# Substitutions in a nanobody against a Tox-SHH domain-containing protein

Target, the Tox-SHH domain-containing protein of Paenibacillus popilliae (possibly a single domain of it): MDFTYRRLDEKENKQGNVKGGSFKEVNASKGQNEVGHHIAQNAYNKRNGISRNDGPAVLMSKYDHSMTRTFAGKGKASMRADDALRLNGRQRMAKDVWDVRKHFGRNYNEGLRQAVRYGQQVYKKIK

Starting nanobody, numbered sequentially along the chain: QVQLVESGGGLVQAGGSLRLSCAASGFTFRLAAIAWYRQAPGKEREWVAAIFTDDGGTRYADSVKGRFTISRDNAKNTVYLQMNSLKPEDTAVYYCNVETMGVDLFTDEYWGQGTQVTVSA

Modelled complex:
Amino acid sequence: MDFTYRRLDEKENKQGNVKGGSFKEVNASKGQNEVGHHIAQNAYNKRNGISRNDGPAVLMSKYDHSMTRTFAGKGKASMRADDALRLNGRQRMAKDVWDVRKHFGRNYNEGLRQAVRYGQQVYKKIK
Amino acid sequence: QVQLVESGGGLVQAGGSLRLSCAASGFTFRLAAIAWYRQAPGKEREWVAAIFTDDGGTRYADSVKGRFTISRDNAKNTVYLQMNSLKPEDTAVYYCNVETMGVDLFTDEYWGQGTQVTVSA
């Protein structure tokens, strides 16, 4: 899988393919080939009493979502790694944000900022 | 304050080698992407290579794959670009760039002043 570092592509992202907040809001705004991507992952949120709909999320293409560290079968390994490091919700959110940034550069920056602002409030309540 | 200082540029014959260094100071190791860019006269600045501090992963532009190697010395907080089999078209000012995540997960970006590489035929 080719990773393309796209510092020069930042302007392409500002026109609205990125949105973030609660999964409920993001999911309601998605287009046909888009999905809400949880940051931190839904399994962690549920363990801590945060519903799928209330979990912080960023709007993402289905293809890009499939490349993330928490997608499908990779989610269990990511949970174990984060548990071994004893990461709290904000720290897990930070790792998942960096994962998106590593894969897709600045493409999701606006949505990530929105999701992080929301998620900081959510994760204050549990730790 | 973050500073990036490039060194190692110079004049070299085609087929030769140079090693560029980017010494970073003023930041603690965090999640960062450290990259080399280059700009030839009259052309747009182009990305060359990158290394990620969290896992050491590297990426290269197609034009330099197999010839250039990016590496990092964590103890010296320095990133290197080993440039082998140099061609006249590699002639450019080479810039070090750091993108890192701040405390609020905002991206902070820093550039060095550049070092000239000239490859003669």
């Amino acid at each position: 899988m080719d990773f393309t570092y796209r510092r020069l592509d930042e302007k392409e992202n500002k026109q609205g393919n990125v949105k973030g907040g609660s999964f409920k809001e993001v999911n309601a705004s998605k287009g046909q080939n888009e999905v809400g991507h949880h940051i931190a992952q839904n399994a962690y949120n549920k363990r801590n009493g945060i519903s799928r709909n209330d979990g912080p999320a960023v709007l993402m293409s289905k293809y890009d979502h499939s490349m993330t560290r928490t997608f499908a079968g990779k989610g269990k390994a990511s949970m174990r790694a984060d548990d071994a490091l004893r990461l709290n919700g904000r720290q897990r959110m930070a790792k998942d944000v960096w994962d998106v940034r590593k894969h897709f550069g600045r493409n999701y920056n606006e949505g990530l900022r929105q999701a992080v602002r929301y998620g900081q409030q959510v994760y204050k309540k549990i730790k | 304050q973050v500073q990036l200082v490039e060194s190692g540029g110079g004049l070299v014959q085609a087929g030769g080698s140079l090693r560029l260094s980017c010494a970073a100071s003023g930041f603690t190791f965090r999640l960062a992407a450290i990259a080399w860019y280059r700009q030839a006269p009259g052309k747009e600045r182009e990305w060359v290579a990158a290394i990620f501090t969290d896992d050491g992963g590297t990426r290269y532009a197609d034009s330099v794959k197999g010839r250039f190697t990016i590496s990092r010395d964590n103890a010296k907080n320095t990133v290197y670009l080993q440039m082998n089999s140099l061609k006249p078209e590699d002639t450019a000012v080479y810039y070090c760039n750091v993108e890192t995540m701040g405390v609020d997960l905002f991206t902070d970006e820093y550039w060095g002043q550049g070092t000239q590489v000239t490859v003669s035929a």

Nothing here was measured; every structure and outcome was computed.

Round 1. In the binder's CDR3, Asp104 went to Glu and Leu105 to Ile. Asp104 had grazed target Val116 and Gln120, while Leu105 had rested on target Ala94 and Val116. In the prediction, the pair appeared detrimental to binding, so the starting design remained the baseline. The variant could not be placed reliably, leaving no contacts to explain the cost of such conservative changes.

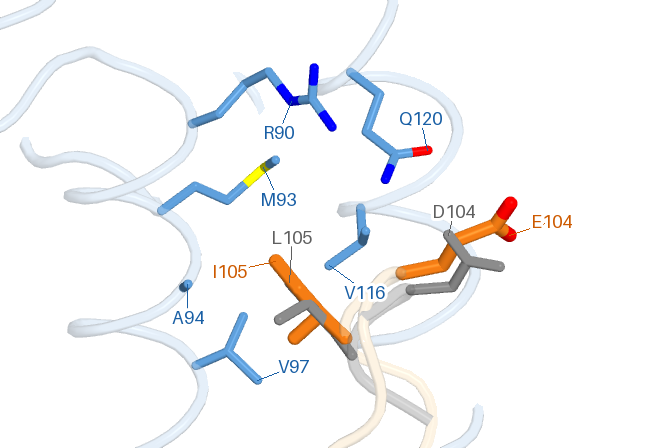
Leu105 to Ile and Asp104 to Glu near target Ala94, Val116 and Gln120, with old side chains gray, new ones orange and target residues blue. Throughout, dashed lines are the polar contacts of just the one model drawn; the description keeps to bonds found in a majority of the models.

Round 2. Binder Asp55 (CDR2) and Met101 (CDR3) each went to Ile. Asp55 had formed a salt bridge with target Lys102, and Met101 had lain against target Val97 and Trp98. Per the model, the substitutions probably lowered affinity, and they were dropped. No dependable binding geometry emerged. Ile cannot pair with a lysine's charge, and its branched shape may fit less readily than flexible Met.

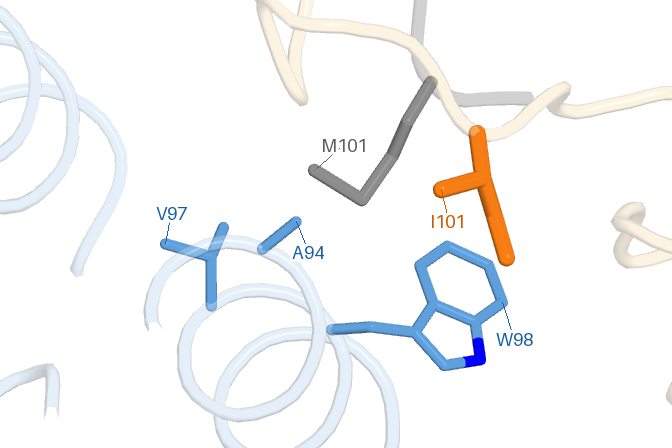
Met101 to Ile, overlaid on the baseline pose, with target Ala94, Val97 and Trp98.

Round 3. Binder Asp54 (CDR2) went to Ser and Asp104 to Glu. Asp54 had made a hydrogen bond to target Trp98 and a salt bridge to Lys102; Asp104 had only brushed target Val116 and Gln120. Carrying both, the binder was expected to attach less firmly, and the baseline stood. The variant's placement was uncertain. Losing the charge at 54 was a plausible cause, although Glu104 could have contributed.

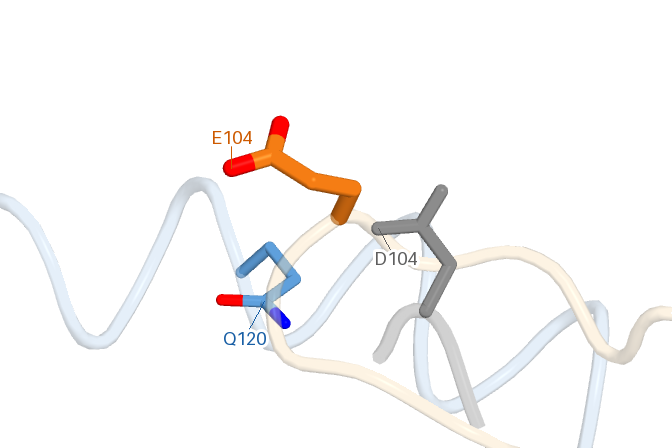
Asp104 to Glu beside target Gln120.

Round 4. Binder Ala32 (CDR1), in marginal contact with target Trp98, went to Tyr, and Asp55, paired with target Lys102, went to Trp. In our computational screen, the combination was predicted to weaken binding and was discarded. The model gave no trustworthy complex. Two large rings may have been hard to accommodate, and one replaced a complementary charge.

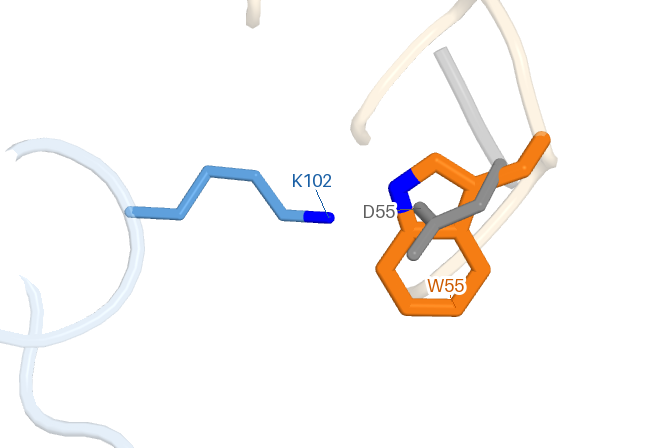
Asp55 to Trp, overlaid on the baseline pose, with target Lys102.

Round 5. In the binder's CDR2, Asp54 went to Glu and Arg59 to Lys. Asp54 had bonded to target Trp98 and Lys102, whereas Arg59 had no consistent partner. The computed effect on binding was detrimental, and neither was kept. New contacts could not be assigned. Since both charges were preserved, side-chain length or shape may have mattered.

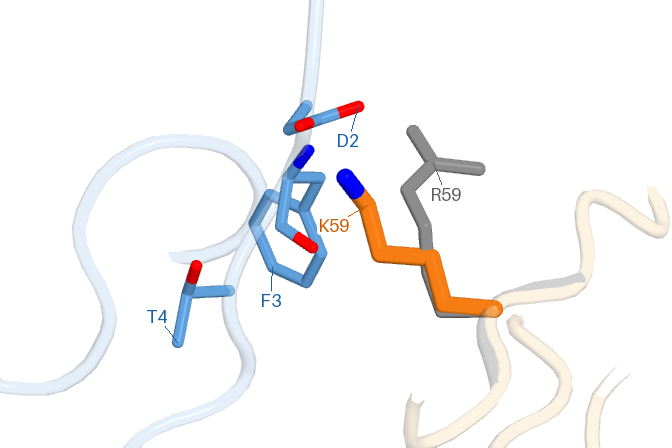
Arg59 to Lys, overlaid on the baseline pose, with target Asp2, Phe3 and Thr4.

Round 6. Binder Ala33 (CDR1) went to Val and Asp55 to Pro. Ala33 had sat against target Trp98, and Asp55 had paired with target Lys102. Modelled engagement of the target waned, leaving the baseline in place. The variant's orientation was unresolved. Proline removes the charge and restricts the backbone, either of which could have unsettled CDR2.

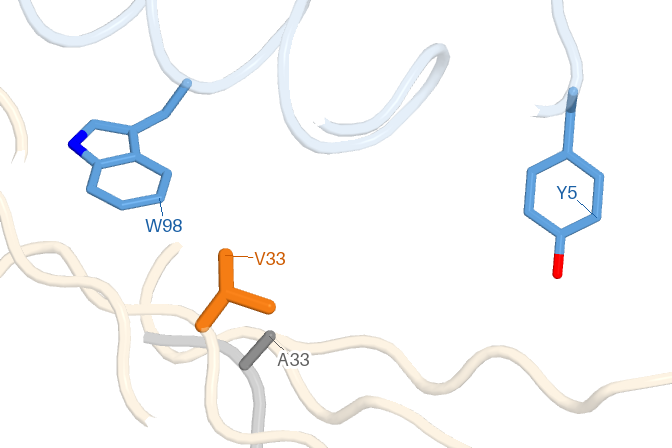
Ala33 to Val with target Tyr5 and Trp98.

Round 7. In the binder's CDR2, Phe52 went to Met and Asp54 to Glu. Phe52 had leaned on target Phe3 and Lys102, and Asp54 had bonded to target Trp98 and Lys102. The pair appeared detrimental to predicted binding and was set aside. No reliable structure resulted. A second loss involving Glu54 suggested a preference for the shorter Asp, though the missing ring could also have been responsible.

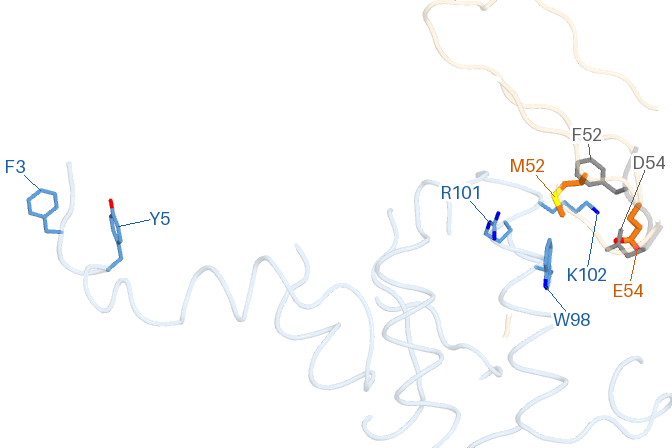
Phe52 to Met and Asp54 to Glu near target Phe3, Trp98 and Lys102.

Round 8. Binder Glu99 and Leu105, both in CDR3, each went to Phe. Glu99 had formed salt bridges with target Arg101 and Arg106, and Leu105 had covered target Ala94 and Val116. Per the model, this probably lowered affinity, so the baseline held. The complex was too uncertain to read, but the two arginines had presumably lost an acidic partner.

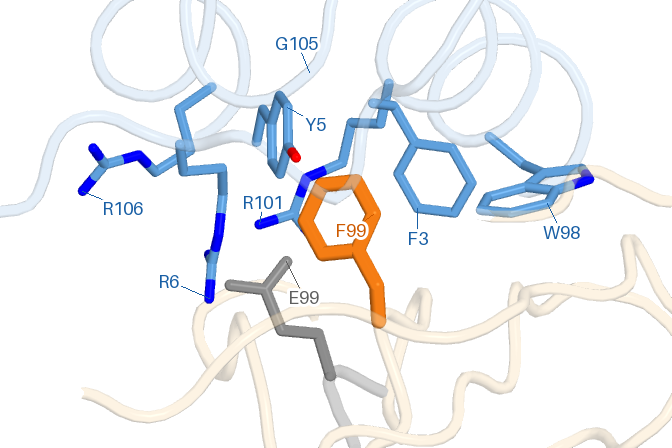
Glu99 to Phe near target Trp98, Arg101 and Arg106.

Round 9. Binder Leu31 (CDR1) and Thr107 (CDR3) each went to Phe. Leu31 had touched target Trp98, and Thr107 had hydrogen-bonded to target Arg101. Carrying both, the binder was predicted to attach more firmly, and it became the baseline. Phe31 stayed on Trp98, while Phe107 lay against target Arg101 and Asn109. Binder Asp54 and Met101 gained packing against target Trp98 and Ala94, respectively. The broad rings probably buried enough surface to outweigh the lost hydrogen bond, though neither could be credited alone.

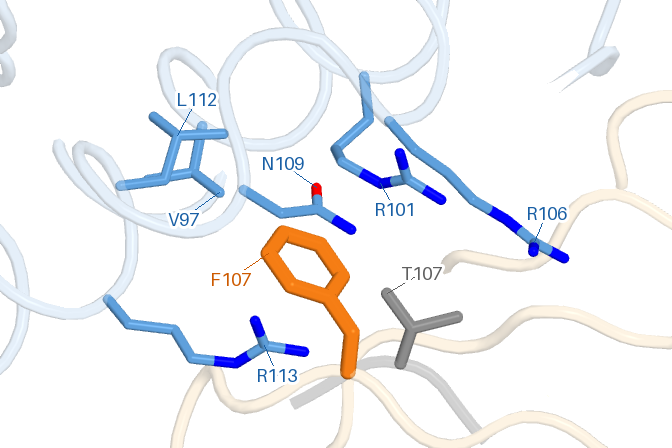
Thr107 to Phe near target Val97, Arg101 and Asn109.

Round 10. Binder Phe52 went to Asp and Leu105 to Asn. In the new baseline, Phe52 had contacted target Lys102, and Leu105 had nestled among target Met93, Ala94 and Val116. Our computational screen predicted much weaker binding, and the variant was discarded. It had no credible placement. Small polar groups were likely poor replacements for nonpolar packing, even with an acid introduced near Lys102.

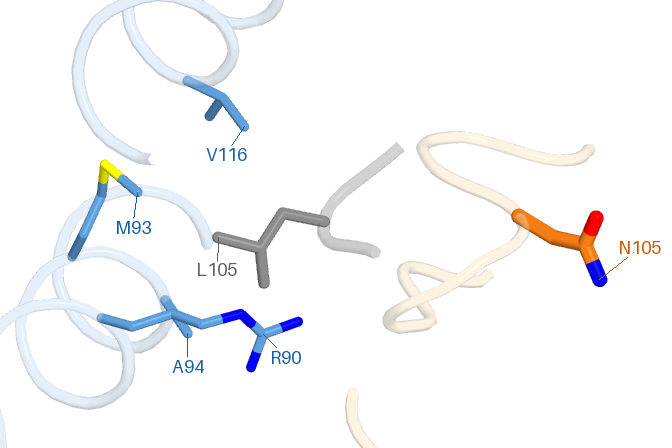
Leu105 to Asn, overlaid on the baseline pose, with target Arg90, Met93, Ala94 and Val116.

Round 11. Binder Phe31, which lay on target Trp98, went to Ser, and Phe106 (CDR3), which lay on target Arg117, went to Val. The predicted effect on binding was unfavorable, and the baseline stayed. Ser31 still met Trp98, but Val106 had no lasting contact. Binder Asp54 lost its hydrogen bond and packing with Trp98, which binder Ala33 now touched, and Leu105 traded target Ala94 for Gln120. The smaller side chains may have left their neighbors less well supported.

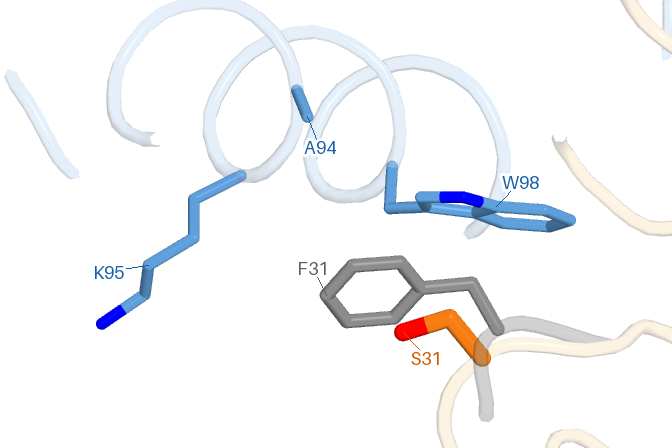
Phe31 to Ser with target Ala94, Lys95 and Trp98.

Round 12. Binder Ala33 went to Arg and Phe106 to Leu. Ala33 had only skimmed target Trp98, and Phe106 had rested on target Arg117. Predicted engagement of the target intensified, and both substitutions entered the baseline. The binder shifted, with Leu106 settling against target Arg113 and Val116 and Phe31 also reaching target Ala94. Arg33 hardly touched Trp98, so the contacts did not explain its role. Leu may have fitted more snugly than Phe while offering reach that Val lacked.

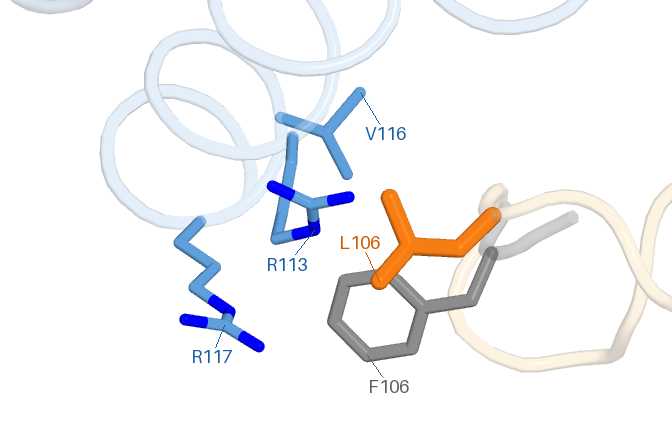
Phe106 to Leu with target Arg113, Val116 and Arg117.

Round 13. Binder Phe31 went to Asn and Asp104 to Ser. Phe31 had spanned target Ala94, Lys95 and Trp98, and the backbone of Asp104 had hydrogen-bonded to target Gln120. In the model, the pair appeared strongly detrimental to binding and was dropped. Ser104 kept the backbone bond, but Asn31 scarcely reached Trp98. As the binder moved, its Phe107 left Trp98 for target Asn109, and its Glu99 added packing with target Arg101 and Arg106. Losing the ring at 31 seemed the likelier cause.

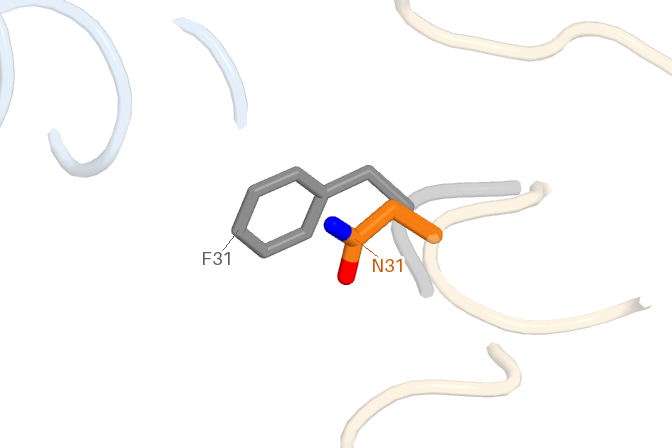
Phe31 to Asn, with the old binder overlaid on the new pose and no target residue near enough to draw.

Round 14. Binder Phe31 went to Val and Glu99 to Tyr. Phe31 had covered target Ala94, Lys95 and Trp98, and Glu99 had bridged target Arg101 and Arg106. Per the model, affinity probably fell sharply, so the baseline was retained. No convincing arrangement was found. Giving up both a broad packing surface and a complementary charge could account for the drop.

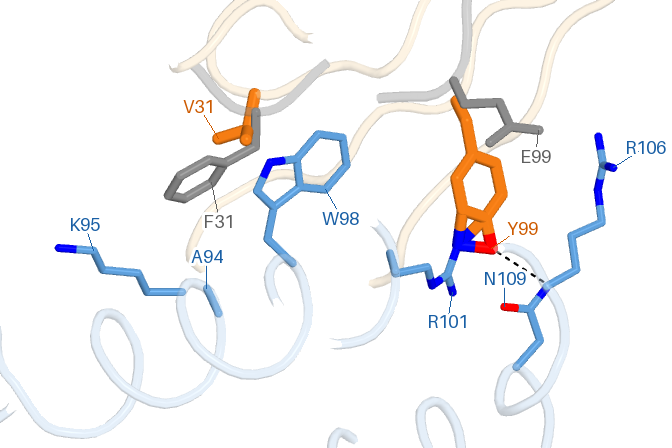
Glu99 to Tyr and Phe31 to Val near target Ala94, Lys95, Trp98, Arg101 and Arg106.

Round 15. Binder Asp54 went to Asn and Asp55 to His. Both had formed salt bridges with target Lys102, and Asp54 had also packed against it and against target Trp98, its hydrogen-bond partner. With these substitutions, the binder was expected to attach far less firmly, and neither was kept. Its position could not be established. Asn retains Asp's approximate shape and can still hydrogen-bond, which pointed to the loop's lost negative charge.

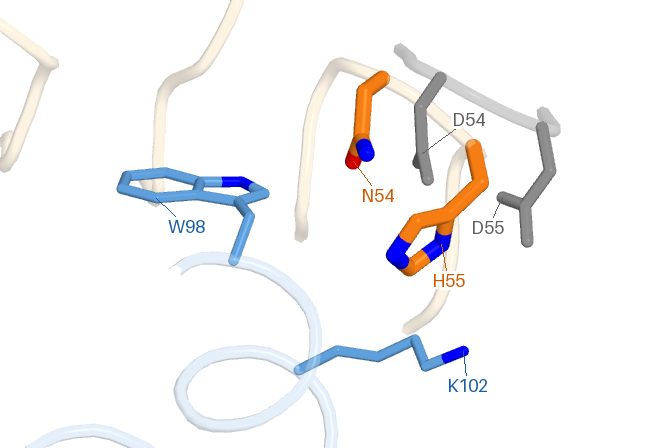
Asp54 to Asn and Asp55 to His with target Trp98 and Lys102.

Round 16. Binder Phe31 went back to Leu, and Phe52 went to Tyr. Both rings had touched target Trp98, with Phe31 also on target Ala94 and Lys95 and Phe52 on target Lys102. In our computational screen, the pair was predicted to weaken binding greatly and was rejected. Leu31 kept only Trp98, and Tyr52 only Lys102. In the altered pose, binder Asp54 and Phe107 lost packing with Trp98, Phe107 met target Leu112, and Leu105 left target Val116. Binder Arg33 also came near target Arg106. Thinner packing and repulsion between the arginines may both have contributed.

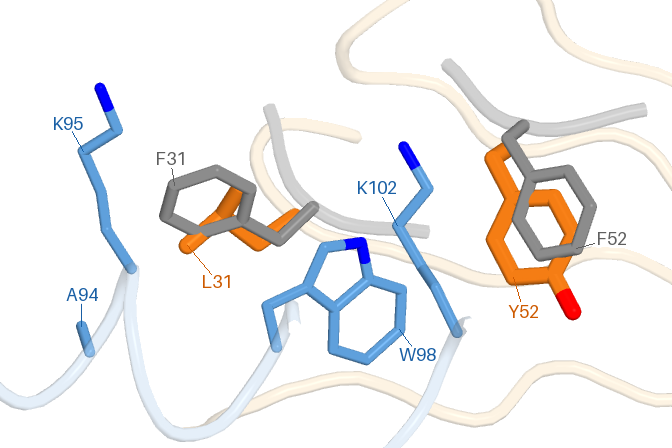
Phe52 to Tyr and Phe31 to Leu with target Ala94, Lys95, Trp98 and Lys102.

Round 17. Binder Ala32 went to Ser and Val103 (CDR3) to Pro. Ala32 had grazed target Trp98, and the backbone of Val103 had hydrogen-bonded to target Arg90. The computed effect on binding was favorable, and the variant became the baseline. Both new residues made the same contacts as before, leaving the gain unexplained. Proline might have stiffened CDR3 in a suitable shape, but its effect was not isolated.

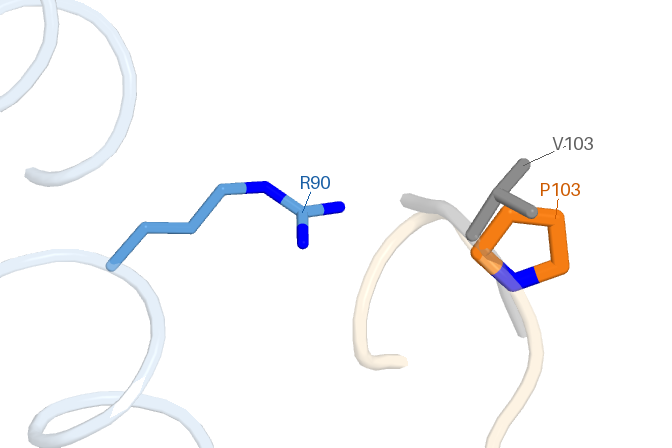
Val103 to Pro beside target Arg90.

Round 18. Binder Glu99 went to Phe and Pro103 to Ser. Glu99 had paired with target Arg101 and Arg106, and the backbone of Pro103 had bonded to target Arg90. Modelled engagement of the target waned steeply, and the baseline stood. The binder shifted; Ser103 preserved the backbone bond, while Phe99 merely lay against Arg101. The lost salt bridges were the likeliest reason, consistent with the other aromatic replacements at 99.

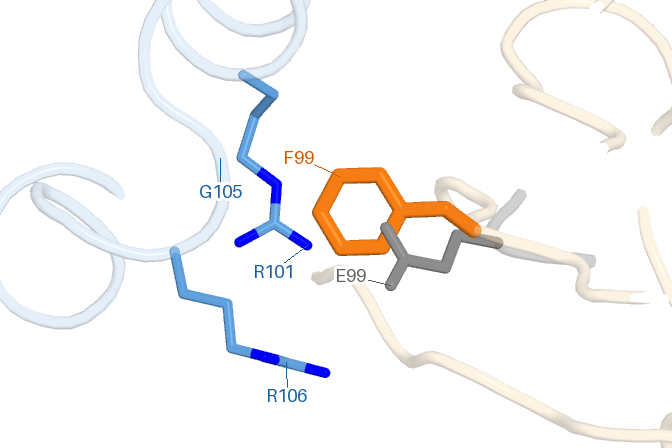
Glu99 to Phe with target Arg101, Gly105 and Arg106.

The best design came from round 17 and carried Leu31 to Phe, Ala32 to Ser, Ala33 to Arg, Val103 to Pro, Phe106 to Leu and Thr107 to Phe. It was predicted to bind far better than the start, with moderate confidence in its modelled interface.

Final sequence: QVQLVESGGGLVQAGGSLRLSCAASGFTFRFSRIAWYRQAPGKEREWVAAIFTDDGGTRYADSVKGRFTISRDNAKNTVYLQMNSLKPEDTAVYYCNVETMGPDLLFDEYWGQGTQVTVSA

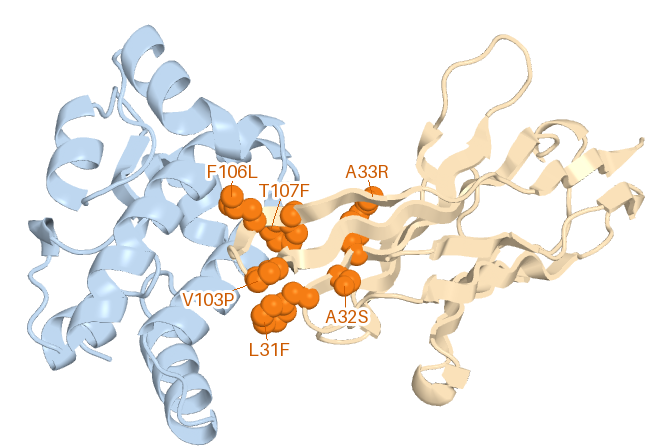
The whole final complex, with the target pale blue, the binder pale orange and side chains that differ from the start as orange spheres.

Against this target, the predictions favored nonpolar packing around the helical residue Trp98, together with acids facing the nearby basic side chains. Binder Phe31, Phe52, Met101 and Phe107 surrounded Trp98. Binder Leu105 covered target Arg90, Met93, Ala94 and Val116, and binder Leu106 met target Arg113. Binder Asp54 and Asp55 paired with target Lys102, Asp54 also hydrogen-bonding to Trp98, while binder Glu99 paired with target Arg101 and Arg106. Further links ran from binder Glu109 to target Arg106, from binder Arg59 to the backbone of target Lys102, and from the backbone of binder Pro103 to target Arg90.

Because substitutions always came in pairs, preferences at single positions remained inferences. The predictions favored Phe at binder positions 31, 52 and 107, Leu at 105 and 106, Met at 101, Asp at 54 and 55, Glu at 99 and possibly Pro at 103. They disfavored variants that removed those acids, shrank residue 31, put small polar groups at 52 and 105, or shortened 106 to Val. Even conservative changes, such as Glu at 54 or 104 and Ile at 105, occurred only in variants predicted to bind less well.